User: The target is a response regulator, possibly just one domain of it.

Target sequence: MERKLTTFLAQDAQKQMNTLRHLVFHNILTLDSAQNTLTWWPEQKTIPLNEAQKRFFSCLLLRITSKRQIIATVWNESYPGISDNNYHQLLFQSRALLKRYGLPDGLLVTLPYHGVRLNEEKLMAITR

Starting nanobody, numbered sequentially: EVQLVESGGGLVQAGGSLRLSCVASGIIDENALMAWYRQPPGNERDWVATIIGRRPSYADSVKGRFTVSRDNAKNTLYLQMNSLEPEDTATYYCWDQENRIWGQGTLVTVSS

Structure prediction before any mutation:
Amino acid sequence: MERKLTTFLAQDAQKQMNTLRHLVFHNILTLDSAQNTLTWWPEQKTIPLNEAQKRFFSCLLLRITSKRQIIATVWNESYPGISDNNYHQLLFQSRALLKRYGLPDGLLVTLPYHGVRLNEEKLMAITR
Amino acid sequence: EVQLVESGGGLVQAGGSLRLSCVASGIIDENALMAWYRQPPGNERDWVATIIGRRPSYADSVKGRFTVSRDNAKNTLYLQMNSLEPEDTATYYCWDQENRIWGQGTLVTVSS
């Protein structure tokens, strides 16, 4: 039952993501799904994303934070065959990507035994 | 629970105008992203316009003809559609990112 619900919600979330042109966090982050970019507005930096990273940041901007839900949404075509290792690699690569483009540390917050979220408080504080 | 209700659709002659409204049943963050999409008959839902705070953006096919605006006191998003063309015929949907909800849609039919 939980797997069926996770798969259904992931398919719905992915359908939304394929439809939606823009996702944002206030005037601080903009994801453009047609251009596959994440824009960091405080320094006007545009970060190109691959498909997995686009889906991952889309999850976070839609406040989808559960590891299981993120895995199912990012790799819907292969779920449930995706390992926790794939998730941890994506999280590591996403943090490295943000660091490479000079974004502040700590924007992706691990939620022990649950998943990951945007650090909305830090985002608001940094953009002052 | 927030719900979105679109209205203002109808039948209009080419060259005419319509104003769509999308009323939210609860409070919407004034800085949140709201948007209009449209689904032409037999096609996928396409992006029309986005507003973030008071900053609009538009699909190329509607620039200069459509204007998105919001009235935060009334929890209402508007789409002013001028110089309508038959290709604008679609069901128009309102989207609110904060609550991850769509409205039910309002049908716009533009006749030759």

Model: Every verdict on binding, like every structure here, is predicted rather than measured.

User: What happens with L to F at position 33 and T to H at position 50? In CDR1, L33 touches target H22 and V24; in CDR2, T50 contacts and hydrogen-bonds to H22.

Model: Computed binding goes up, making this the current lead. F33 rests on V24, and H50 meets H22 without the hydrogen bond. Binder E98 gains a salt bridge to target R63, while binder R100 loses its hydrogen bond to target L62. A larger hydrophobic face may suit V24, but neither mutation is tested alone.

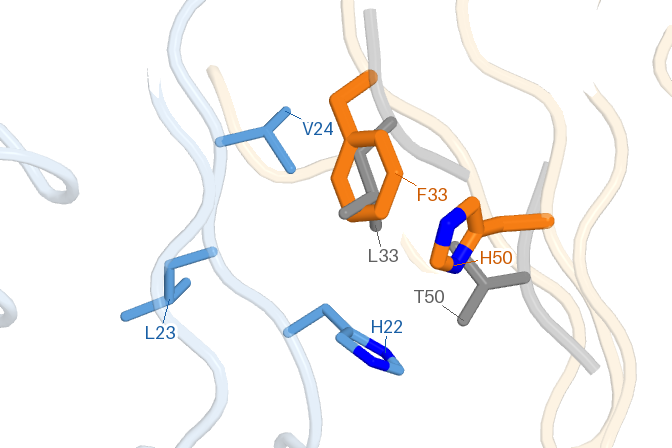
Positions 33 (L to F) and 50 (T to H) near target H22 and V24, with old side chains gray, new ones orange and target residues blue. In every panel, a dashed line is a polar contact in that particular model; some don't hold up in repeat predictions, and the text doesn't count them.

User: How about H to K at position 50, Q to Y at 97 and R to F at 100? H50 touches target H22. In CDR3, Q97 touches L23 and hydrogen-bonds to the V24 and L61 backbones, while R100 touches L62.

Model: Computed binding goes down sharply, and no reliable pose emerges. Tyrosine probably cannot reproduce the bonds made by glutamine's amide, though any of the mutations could contribute.

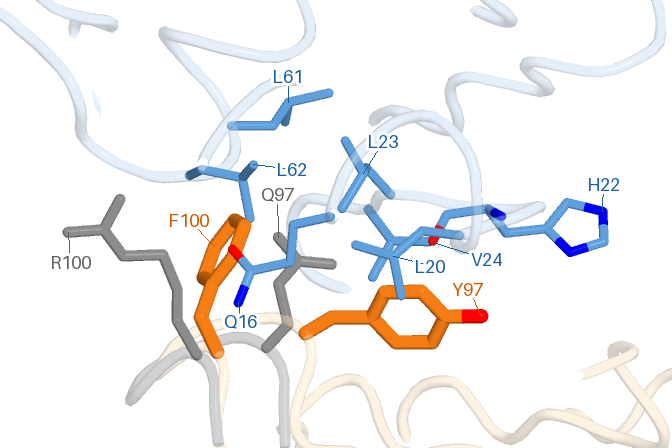
Q to Y at 97 and R to F at 100, overlaid on the earlier pose near target V24, L61 and L62.

User: And N to F at position 31, with R to Q at 100? N31 touches target H26, and R100 touches L62.

Model: Computed binding holds about level, so the current lead stays. F31 still meets H26, and Q100 trades packing against L62 for a hydrogen bond to its backbone, perhaps an even exchange.

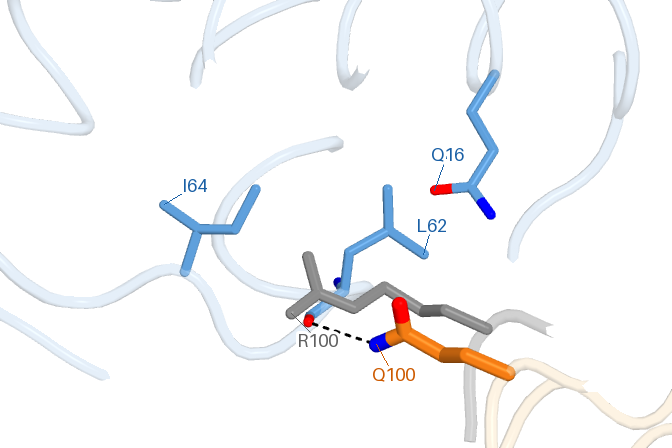
R to Q at 100, beside target Q16, L62 and I64.

User: What about H to T at position 50, Q to H at 97 and R to E at 100? The old residues meet target H22, the L23/V24/L61 patch and L62, respectively.

Model: Down goes computed binding, by a wide margin, leaving no trustworthy pose. Histidine may miss the backbone partners of Q97, and glutamate reverses the charge at 100.

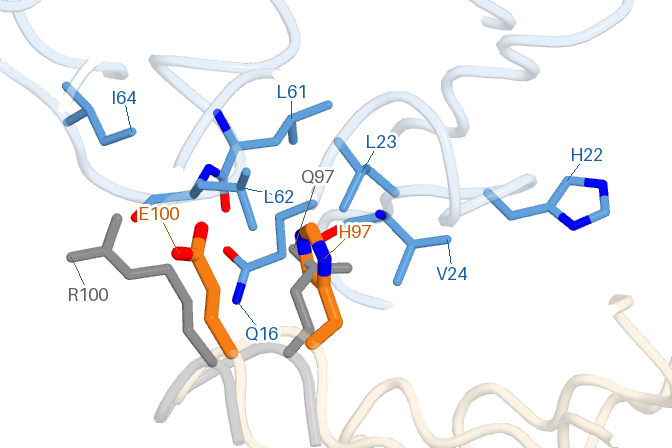
Q to H at 97 and R to E at 100, superimposed on the earlier pose by target V24, L61 and L62.

User: Take H to A at position 50, I to V at 52 and R to W at 100. H50 contacts target H22, I52 contacts V24 and N27, and R100 contacts L62.

Model: Computed binding goes far down, and the binder's placement is uncertain. Shrinking both CDR2 side chains may remove packing, or tryptophan may crowd L62.

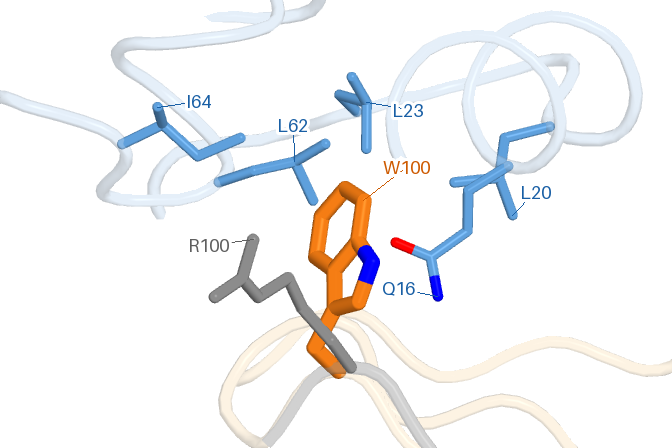
R to W at 100, overlaid on the earlier pose near target L62 and I64.

User: What of just Q to H at position 97 and R to E at 100, where the old residues hold the target's V24 and L61 backbones and touch L62?

Model: Computed binding goes down steeply, without a dependable pose. This pair is therefore enough to cause the loss even with H50 kept.

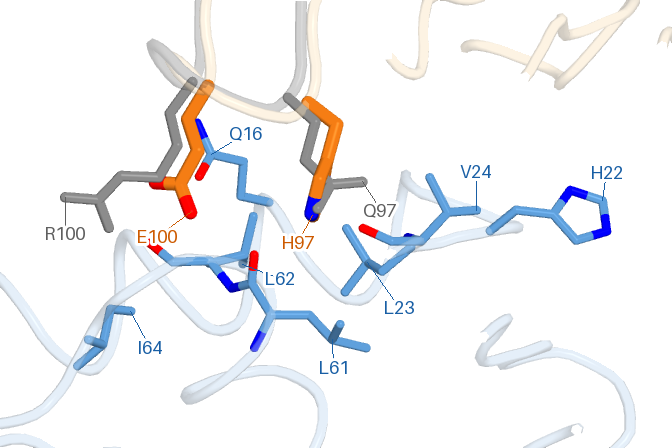
Q to H at 97 and R to E at 100, laid over the earlier pose beside target V24, L61 and L62.

User: Consider F to D at position 33, I to L at 52 and Q to L at 97. F33 and I52 touch target V24, and Q97 bonds to its backbone.

Model: This mutant sends computed binding far down and has no clear pose. Aspartate would put charge against a hydrophobic residue, and leucine's side chain cannot hydrogen-bond, so both are plausible causes.

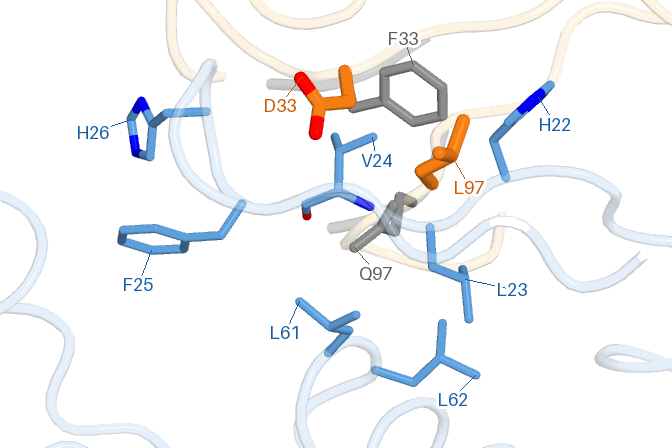
F to D at 33 and Q to L at 97, superimposed on the earlier pose around target V24 and L61.

User: How do F to I at position 33 and W to T at 95 fare? F33 covers target V24, and W95, in CDR3, lies against Q16 and L20.

Model: Computed binding goes down heavily, with no settled pose. Losing both aromatic rings likely leaves V24 and L20 poorly covered.

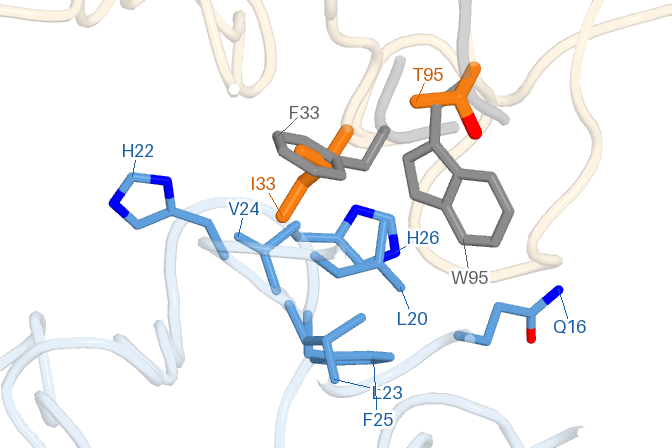
F to I at 33 and W to T at 95, overlaid on the earlier pose near target Q16, L20 and V24.

User: And H to T at position 50 with R to K at 100? The old residues touch target H22 and L62, respectively.

Model: Computed binding goes a long way down, and the pose is unreliable. Lysine keeps the positive charge but lacks arginine's flat, multi-donor tip, so charge alone may not suffice.

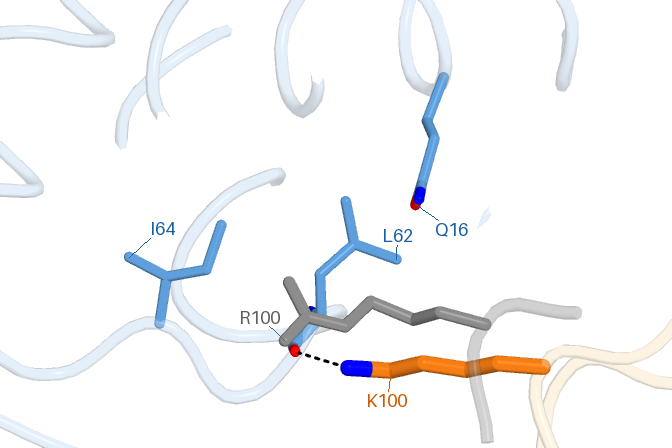
R to K at 100, near target Q16, L62 and I64.

User: What about F to P at position 33 and I to V at 52? Both old residues touch target V24, and I52 also reaches N27.

Model: Computed binding goes down greatly. Both new residues still touch V24, and V52 meets H26 instead of N27. The contacts explain little, though smaller side chains may bury less surface, and proline could distort CDR1.

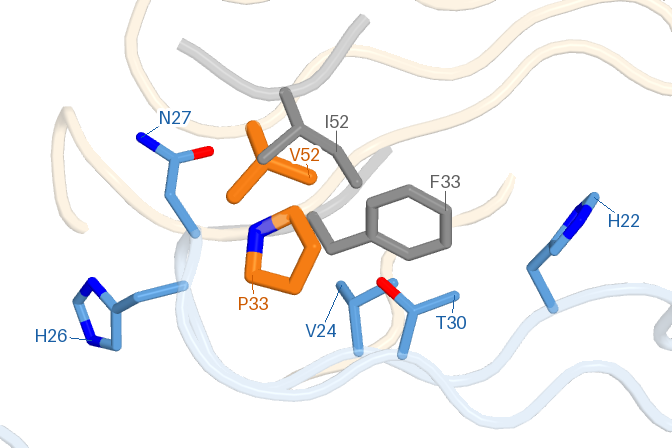
F to P at 33 and I to V at 52, near target V24, H26 and N27.

User: Suppose we take F to L at position 33, I to L at 52 and Q to L at 97. All three old residues engage target V24, Q97 through the backbone.

Model: With no convincing pose, computed binding goes far down. Position 33 stays hydrophobic this time, so suspicion falls on the mutations at 52 and 97, shared with the D33 mutant.

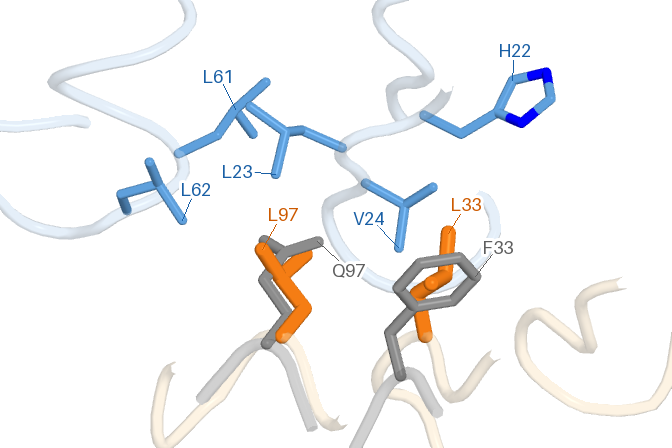
F to L at 33 and Q to L at 97, laid over the earlier pose by target V24 and L61.

User: And F to L at position 33 with R to F at 100, where the old residues touch target V24 and L62?

Model: Computed binding goes down sharply. L33 keeps V24, and F100 lies against L62 and R63, but binder Q97 loses its bond to L61 and binder E98 its salt bridge. The new ring may disturb these polar contacts, though L33 could share the blame.

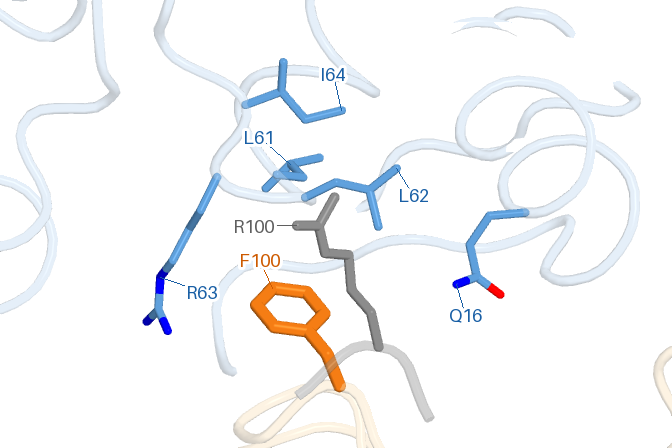
R to F at 100, beside target L61, L62 and R63.

User: How about F to N at position 33, I to T at 52 and W to F at 95? F33 and I52 contact target V24, while W95 contacts Q16 and L20.

Model: There is a large move down in computed binding, and no firm pose. Polar side chains probably suit V24 poorly, and phenylalanine offers L20 less surface.

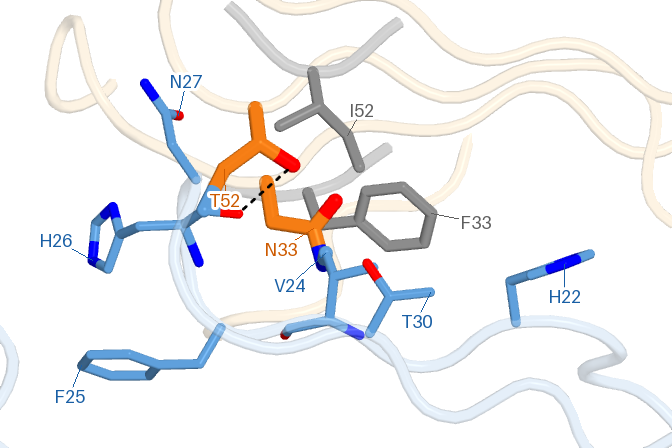
F to N at 33 and I to T at 52, near target V24 and N27.

User: What happens with H to T at position 50 and R to Q at 100? H50 rests on target H22, and R100 on L62.

Model: Computed binding goes up, and this becomes the current lead. T50 regains its hydrogen bond to H22, Q100 both touches L62 and bonds to its backbone, and binder I52 reaches target T30. The T50/K100 mutant differs only at 100, so glutamine is clearly favored over lysine, perhaps because its neutral amide fits that backbone.

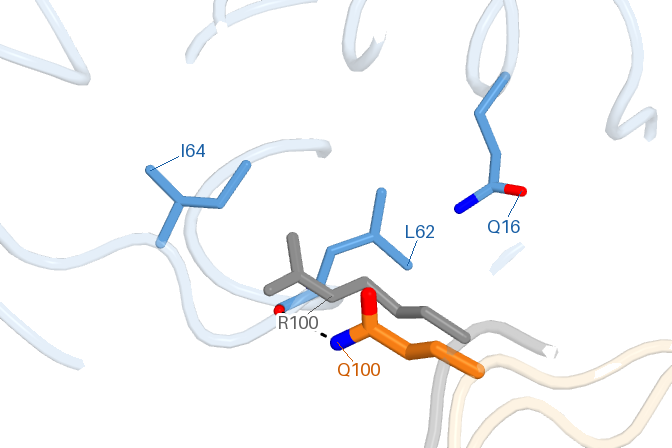
R to Q at 100, next to target Q16, L62 and I64.

User: Then what about F to L at position 33, Q to H at 97 and Q to R at 100? F33 touches target H22 and V24, Q97 bonds to V24 and L61, and Q100 bonds to L62.

Model: Computed binding goes down drastically, with no credible pose. This mutant is the starting design except for H97, which points to the glutamine's backbone bonds as an anchor.

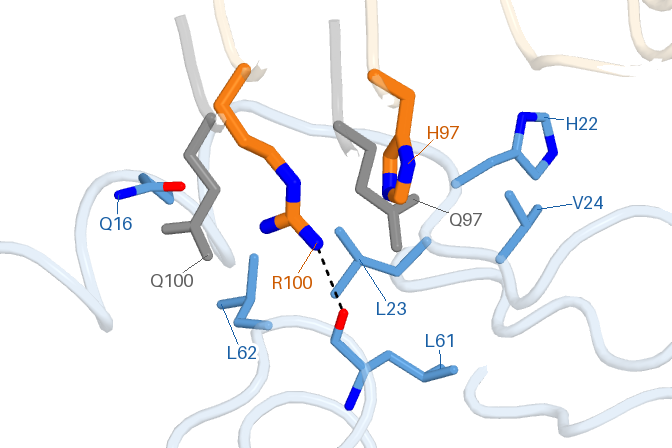
Q to H at 97 and Q to R at 100, near target V24, L61 and L62.

User: And A to P at position 32, S to R at 57 and E to Q at 98? A32 has no steady target contact, S57 grazes H22, and E98 forms a salt bridge with R63.

Model: Up goes computed binding, so all three carry forward into the current lead. P32 and Q98 make no lasting contact, and R57 only brushes target W41. Binder I52 shifts from V24 to H22 and W41, while T50 loses its hydrogen bond. These contacts do not clearly explain the gain, although proline might stiffen CDR1.

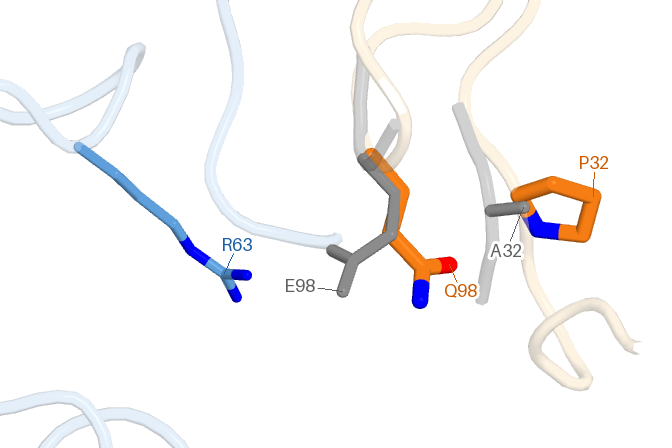
A to P at 32 and E to Q at 98, shown with target R63.

User: What of I to W at position 52 and G to Y at 53? I52 contacts target H22, T30 and W41, and G53 skims N27.

Model: Computed binding goes far down. The pose shifts: both rings meet H26 and N27, W52 also touches V24, and binder W95 loses target Q16. The added bulk probably pushes the nanobody out of place.

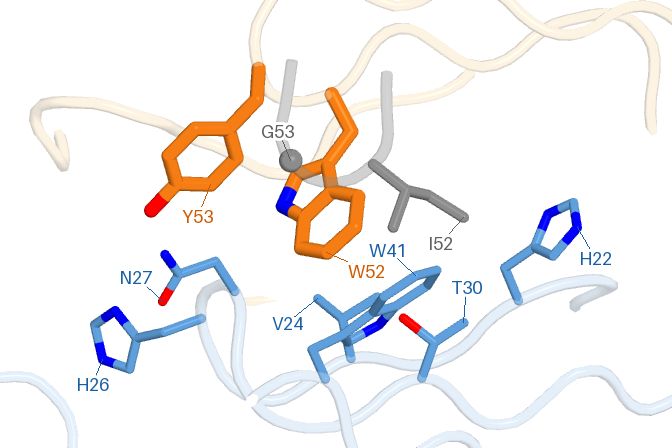
I to W at 52 and G to Y at 53, near target V24, H26 and N27.

User: How about F to W at position 33 and R to H at 57? F33 lies on target H22 and V24, and R57 brushes W41.

Model: Computed binding goes down, and the current lead stands. W33 keeps V24 but exchanges H22 for H26, while H57 grazes H22. Binder T50 recovers its hydrogen bond, evidently without compensating. Tryptophan may be oversized here, though its effect is not isolated.

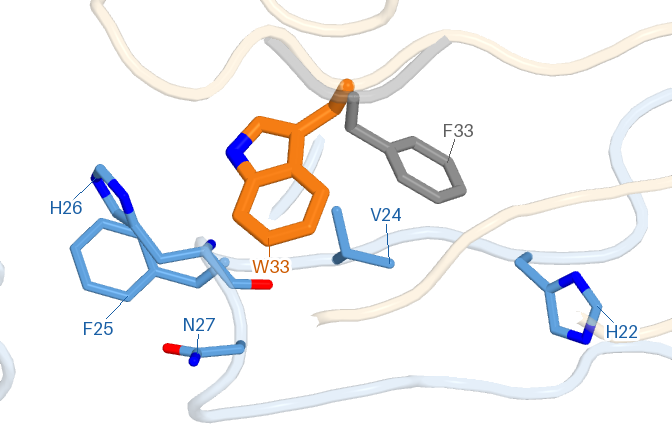
F to W at 33, beside target H22, V24 and H26.

User: Which design is best overall, and what does this target want?

Model: The best carries P32, F33, R57, Q98 and Q100, with computed binding far above the start and a confidently predicted interface.

Final sequence: EVQLVESGGGLVQAGGSLRLSCVASGIIDENPFMAWYRQPPGNERDWVATIIGRRPRYADSVKGRFTVSRDNAKNTLYLQMNSLEPEDTATYYCWDQQNQIWGQGTLVTVSS

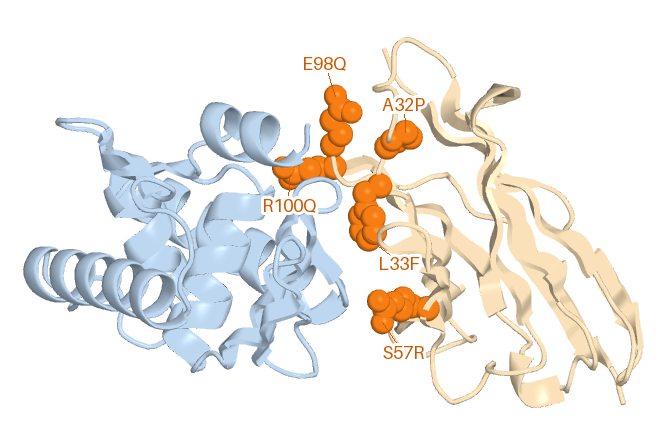
The final complex, target pale blue and binder pale orange, with side chains changed from the start as orange spheres.

The predictions favor glutamine at binder position 97, bonding to the target's V24 and L61 backbones, and at 100, bonding to that of L62. They favor hydrophobic cover from F33 on target H22 and V24, I52 on H22, T30 and W41, and W95 on Q16 and L20. Framework residues Y37, R45, W47 and W102, never varied, hold the target's T19 to H22 stretch. The salt bridge to target R63 appears dispensable.

Although the evidence comes from combined mutations, the predictions argue against replacing Q97, shrinking W95, putting small or polar residues at 33 or 52, adding bulk at 52 and 53, or placing lysine, glutamate or an aromatic ring at 100.